Client: How does a minibinder hold on to a site that mixes exposed strand backbone, greasy side chains and charges? My target is the PPC domain of Arabidopsis thaliana AT-hook motif nuclear-localized protein 15.

Target: PNSLQSHVLEIATGADVAESLNAFARRRGRGVSVLSGSGLVTNVTLRQPAASGGVVSLRGQFEILSMCGAFLPTSGSPAAAAGLTIYLAGAQGQVVGGGVAGPLIASGPVIVIAATFCNATYERLPIEEEQQQEQPLQLE

Starting binder: NSNRPLQLYEREYRVRLRAERTGATIELLVTVIFESDEDDEDAIDARARRLLDYGVRELNRLFQEANQ

Predicted structure:
Amino acid sequence: PNSLQSHVLEIATGADVAESLNAFARRRGRGVSVLSGSGLVTNVTLRQPAASGGVVSLRGQFEILSMCGAFLPTSGSPAAAAGLTIYLAGAQGQVVGGGVAGPLIASGPVIVIAATFCNATYERLPIEEEQQQEQPLQLE
Amino acid sequence: NSNRPLQLYEREYRVRLRAERTGATIELLVTVIFESDEDDEDAIDARARRLLDYGVRELNRLFQEANQ
């Protein structure tokens, strides 16, 4: 596909998964779409998706059931944790999920499959088209 | 050699996926990325291949789902 490249990242035990993905996006200067994640994480903090929207801290190790999200290399924002939604299985088979709201520490190797893409926020139109439509007011 | 600092390794592969239902194909560039303090090139290549094999299984699953 145009501008789509796939990546398999192994994130070492002890590393912050979200920070590692953010660093990867910055290093590449491309948008990153997380397609899949697997492995074990520990002491996760989640923002719950529905009810109160509150933050829940989970003690112990959890297995990643699914992980998705996107990171954009725009503006230099350091919102690494804000880009991931994750679902986890606990040792008793319980399932919990939400937006990652704090460190996401690998407690064994974590493998992430991601795609990068070129997010051309400043894509220019051909000169003829640009002059004809000089500027409907831009939105940001 | 285990005293070496961690280094970042990347290996790039061309992967072709084929949709079972239609026969449609796509070619992807897949980059495998990991850190290691290993200096044995054969060990590095073997690890990259294991990660690639895992990644290709997942990418293939996603491709089949998208081509339902």

Consultant: It has to cover nonpolar surface while giving buried polar groups partners. All structures and outcomes here are predictions, untested by experiment.

Client: Take the binder changes Y54N and G55V. In the helix, Tyr54 hydrogen-bonds to target Ser38 and rests on Ile111, while Gly55 grazes target Val8 and Ile113.

Consultant: This mutant scores far below the starting design, which remains the incumbent. It cannot be placed reliably on the target. Losing the ring, crowding position 55, or both may be responsible.

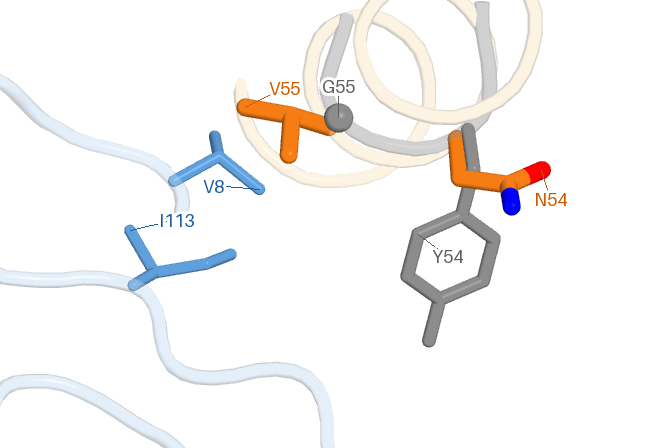
G55V and Y54N near target Val8 and Ile113, with the old binder overlaid on the new pose, old side chains gray, new ones orange and target residues blue. In every panel, a dashed line is a polar contact in that particular model; some don't hold up in repeat predictions, and the text doesn't count them.

Client: What about Q7R with N67Q? Neither original residue keeps contact with the target.

Consultant: It scores level with the incumbent and is dropped. The replacements find no steady partners either.

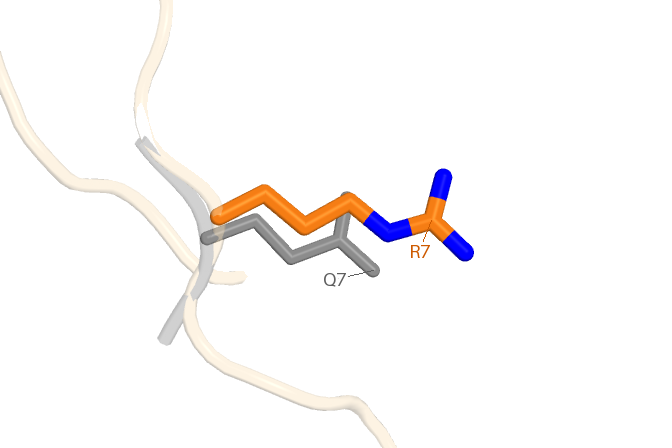
Q7R, with no target residue near enough to show.

Client: And T31S? Thr31, in the binder's second strand, pairs its backbone with target Ser6 and Val8.

Consultant: That scores above the incumbent and replaces it. Ser31 keeps the pairing and adds a hydrogen bond to target His7, while binder Glu58 gains one to target Ser36. Shedding the methyl may let the hydroxyl settle more comfortably.

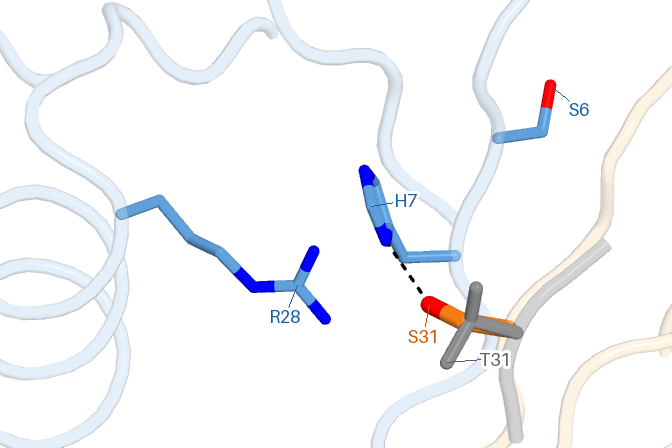
T31S beside target Ser6, His7 and Arg28.

Client: I33L? Ile33 pairs with the target backbone at Val8 and Glu10 and lies against Leu9 and Phe24.

Consultant: The result is about even, so Ile33 stays. Leucine retains the pairing and Phe24 but loses Leu9, apparently at little cost.

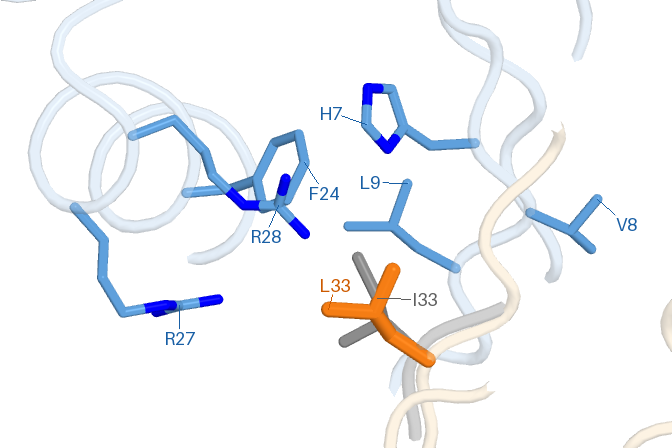
I33L near target Val8, Leu9 and Phe24.

Client: Y54M replaces the tyrosine that meets target Ser38 and Ile111. How does it fare?

Consultant: It scores below the incumbent. Met54 only brushes Ile111, and the Ser38 hydrogen bond disappears. Binder Leu51 also loses Ile111, suggesting that the rigid ring and its hydroxyl help seat the helix.

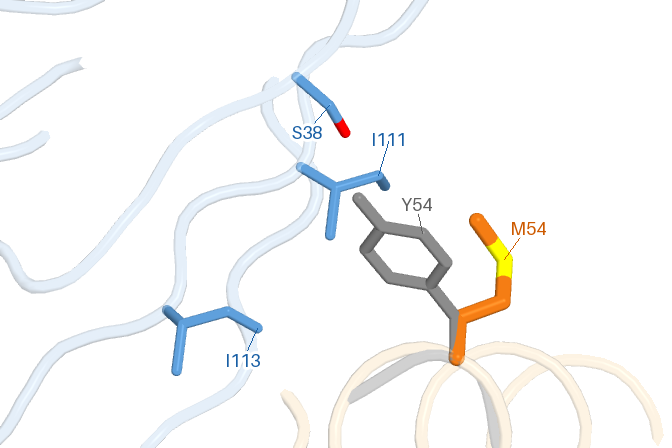
Y54M with target Ser38, Ile111 and Ile113.

Client: Suppose V30R accompanies I33L. Val30 touches target Ser6, and Ile33 covers target Leu9 and Phe24.

Consultant: Together they score below the incumbent. Arg30 reaches target Gln5 and His7 and pairs with Ser6, while Leu33 retains its contacts. The pose shifts, and binder Tyr54 loses its Ser38 bond. Since I33L alone is neutral, arginine is the likelier cause.

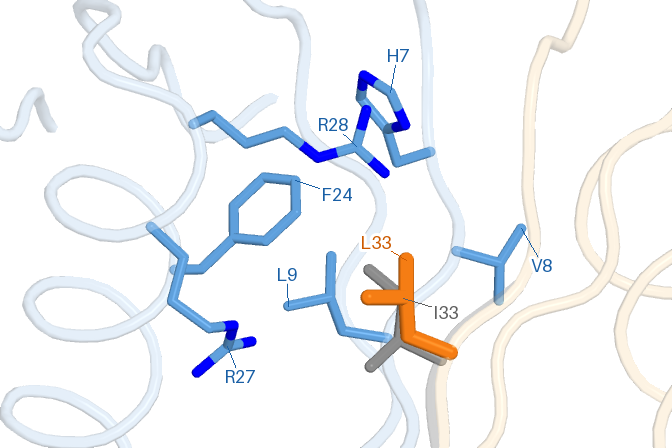
I33L near target Leu9 and Phe24, with the old binder overlaid on the new pose.

Client: How about L8I, Y13F and S31T? Leu8 skims target Arg27, Tyr13 has no steady partner, and Ser31 bonds to target His7.

Consultant: The incumbent scores above this mutant. Ile8 and Phe13 add no contacts, Thr31 lacks the His7 bond, and binder Leu62 leaves target Leu35. Undoing T31S plausibly contributes, given its earlier effect alone.

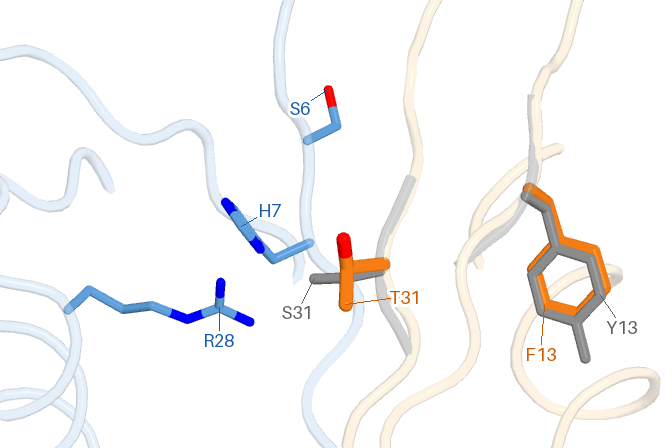
S31T and Y13F, with target Ser6, His7 and Arg28.

Client: And L29P with R47H? Leu29 touches target Ser3 and pairs with Leu4 and Ser6. Arg47, in the binder's helix, forms a salt bridge with target Glu10.

Consultant: This pair scores above the incumbent, and both changes carry forward. Pro29, lacking a backbone NH, merely grazes Ser6, while His47 hydrogen-bonds to Glu10. These sparser contacts don't explain the gain, and neither change can be credited separately.

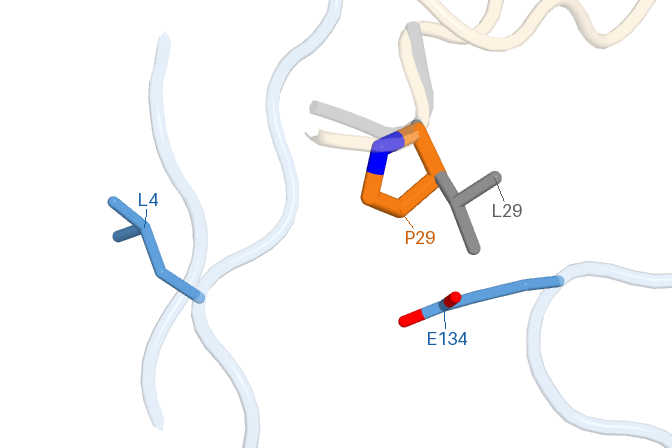
L29P near target Leu4 and Glu134, with the old binder overlaid on the new pose.

Client: E12D? Glu12, in the binder's first strand, has no lasting target contact.

Consultant: It roughly ties, so Glu12 remains. The shorter acid has no regular partner either.

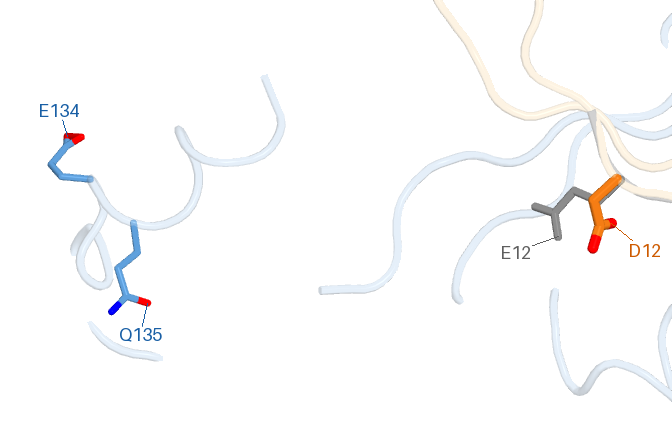
E12D with target Glu134 and Gln135.

Client: What does L59F do, where the helix's Leu59 meets target Ser6 and Ile113?

Consultant: The mutant scores about the same and is set aside. Phenylalanine touches both residues too, so the extra bulk seems tolerated without benefit.

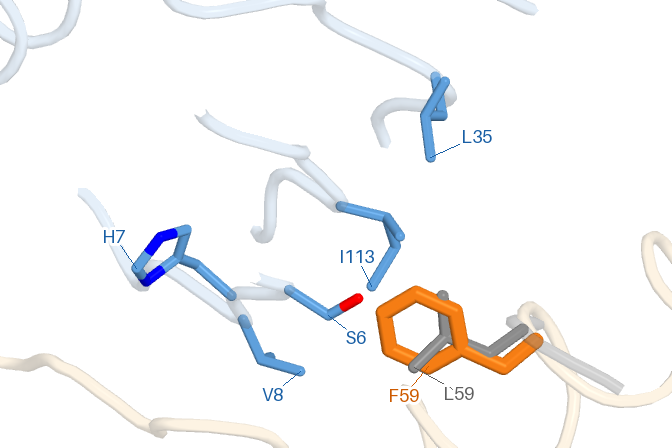
L59F among target Ser6, Val8, Leu35 and Ile113.

Client: And S31N, replacing the serine that pairs with the target strand and bonds to its His7?

Consultant: Asparagine scores below serine. It keeps those bonds and also presses against His7, while binder Val30 and Leu59 lose target Ser6. A His7 bond thus seems insufficient, and small size probably matters too.

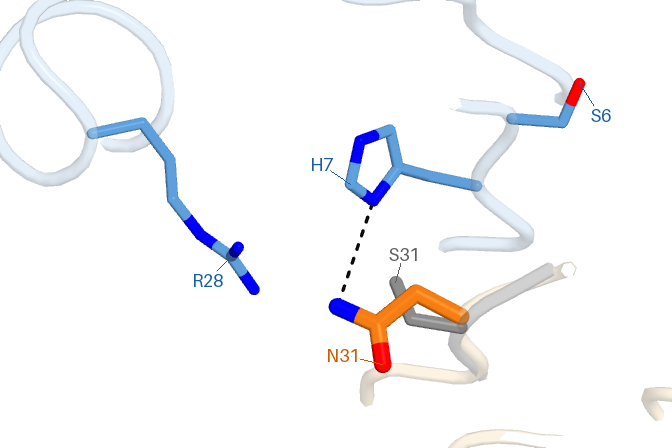
S31N beside target Ser6, His7 and Arg28.

Client: Consider E10N with I33R. Binder Glu10 forms a salt bridge with target Arg28, and Ile33 contacts target His7, Leu9 and Phe24.

Consultant: That combination scores below the incumbent. Asn10 hardly reaches Arg28. Arg33 keeps the backbone pairing, Leu9 and Phe24, but sits close to target Arg27 and Arg28. Lost attraction and added repulsion could both hurt.

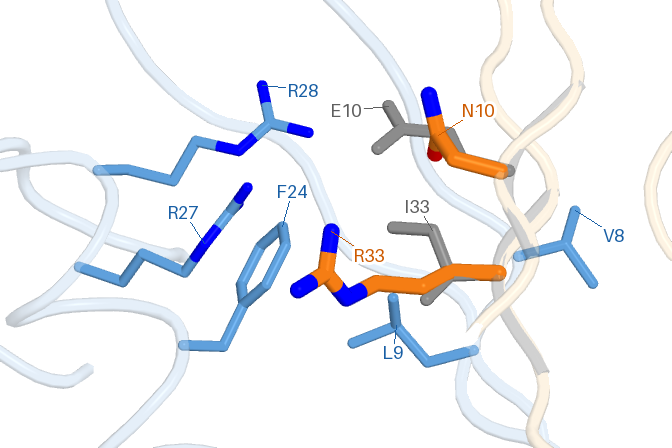
I33R and E10N near target Phe24, Arg27 and Arg28, with the old binder overlaid on the new pose.

Client: What of S2P, L8E and L62I? Ser2 is in a loop without steady target contact, Leu8 skims target Arg27, and Leu62 rests on target Leu35.

Consultant: Scoring slightly above the incumbent, this mutant takes its place. Glu8 forms a salt bridge with Arg27, Ile62 keeps Leu35, and Pro2 has no partner. The charge pair is a plausible reason, though no mutant isolates it.

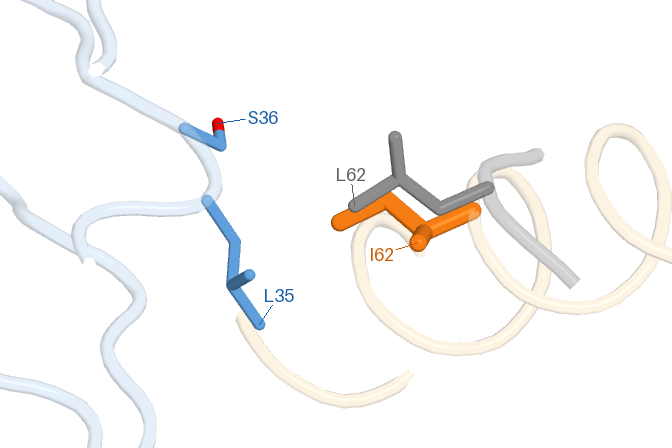
L62I beside target Leu35 and Ser36.

Client: S31T, V32L and I33M? These strand positions meet target His7, Val8, and Leu9 with Phe24, respectively.

Consultant: The trio scores below the incumbent. Leu32 and Met33 keep their partners, while Thr31 touches His7 without hydrogen-bonding. That fits a preference for serine, although the other changes may contribute.

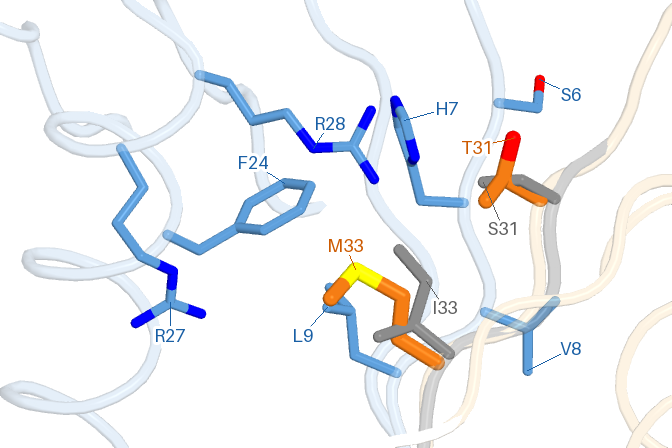
I33M and S31T with target His7, Leu9 and Phe24.

Client: R14K? Arg14, in the binder's first strand, holds no target residue consistently.

Consultant: It comes out level, and Arg14 stays. Lysine preserves the charge and likewise lacks a partner.

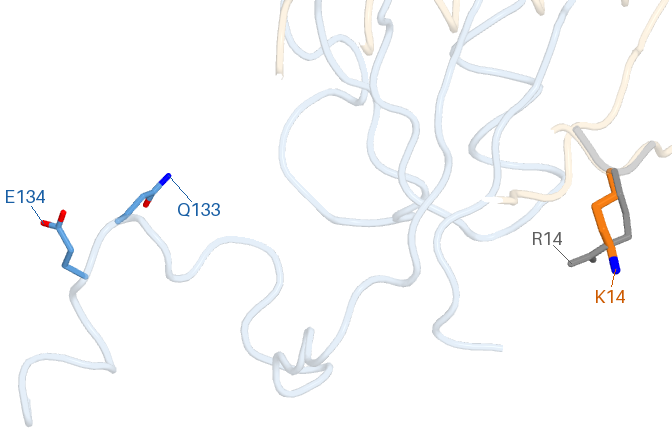
R14K with target Gln133 and Glu134.

Client: And Q7V with N60S? Neither Gln7 in the strand nor Asn60 in the helix steadily engages the target.

Consultant: Little separates this mutant from the incumbent, which stands. Neither replacement engages the target, and contact shifts elsewhere bring no apparent net benefit.

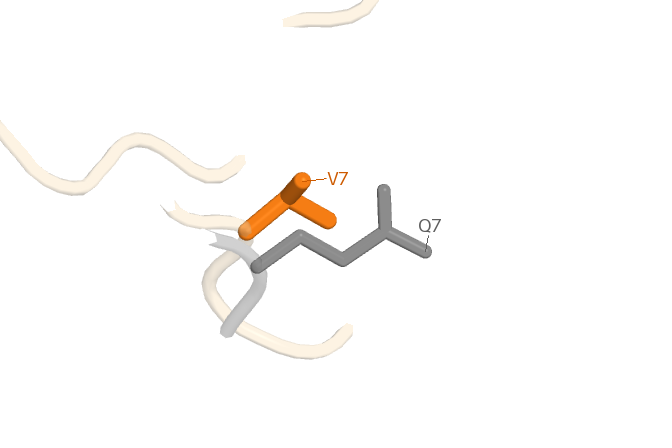
Q7V, with no target residue within drawing range.

Client: Which design is best overall?

Consultant: The one carrying S2P, L8E, L29P, T31S, R47H and L62I. It scores far above the start, with a confidently predicted interface.

Its sequence: NPNRPLQEYEREYRVRLRAERTGATIELPVSVIFESDEDDEDAIDAHARRLLDYGVRELNRIFQEANQ

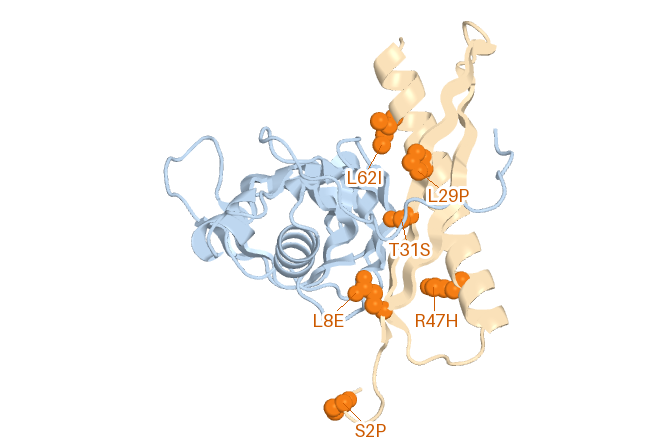
The final complex, with the target pale blue, the binder pale orange and side chains that differ from the start as orange spheres.

Client: So what does this target want?

Consultant: The predictions favor a binder strand whose positions 31 and 33 pair with the backbone of target Ser6, Val8 and Glu10. Position 31 does best as a small serine bonding to target His7. Position 33 suits isoleucine or leucine against target Phe24, with binder Val30 and Val32 covering target Ser6 and Val8. Glutamates at binder positions 8 and 10 complement target Arg27 and Arg28.

Along the helix, they favor Tyr54, with its hydroxyl at target Ser38 and its ring on Ile111 and Ile113. Nonpolar residues at binder positions 51, 59 and 62 cover target Ile111, Ile113 and Leu35. Binder Glu58 and His47 hydrogen-bond to target Ser36 and Glu10, though His47 is supported only together with Pro29.

They argue against threonine or asparagine at 31, methionine at 54, the Y54N and G55V combination, and probably arginine at 30. They also disfavor removing an acid while adding positive charge beside the target's arginines.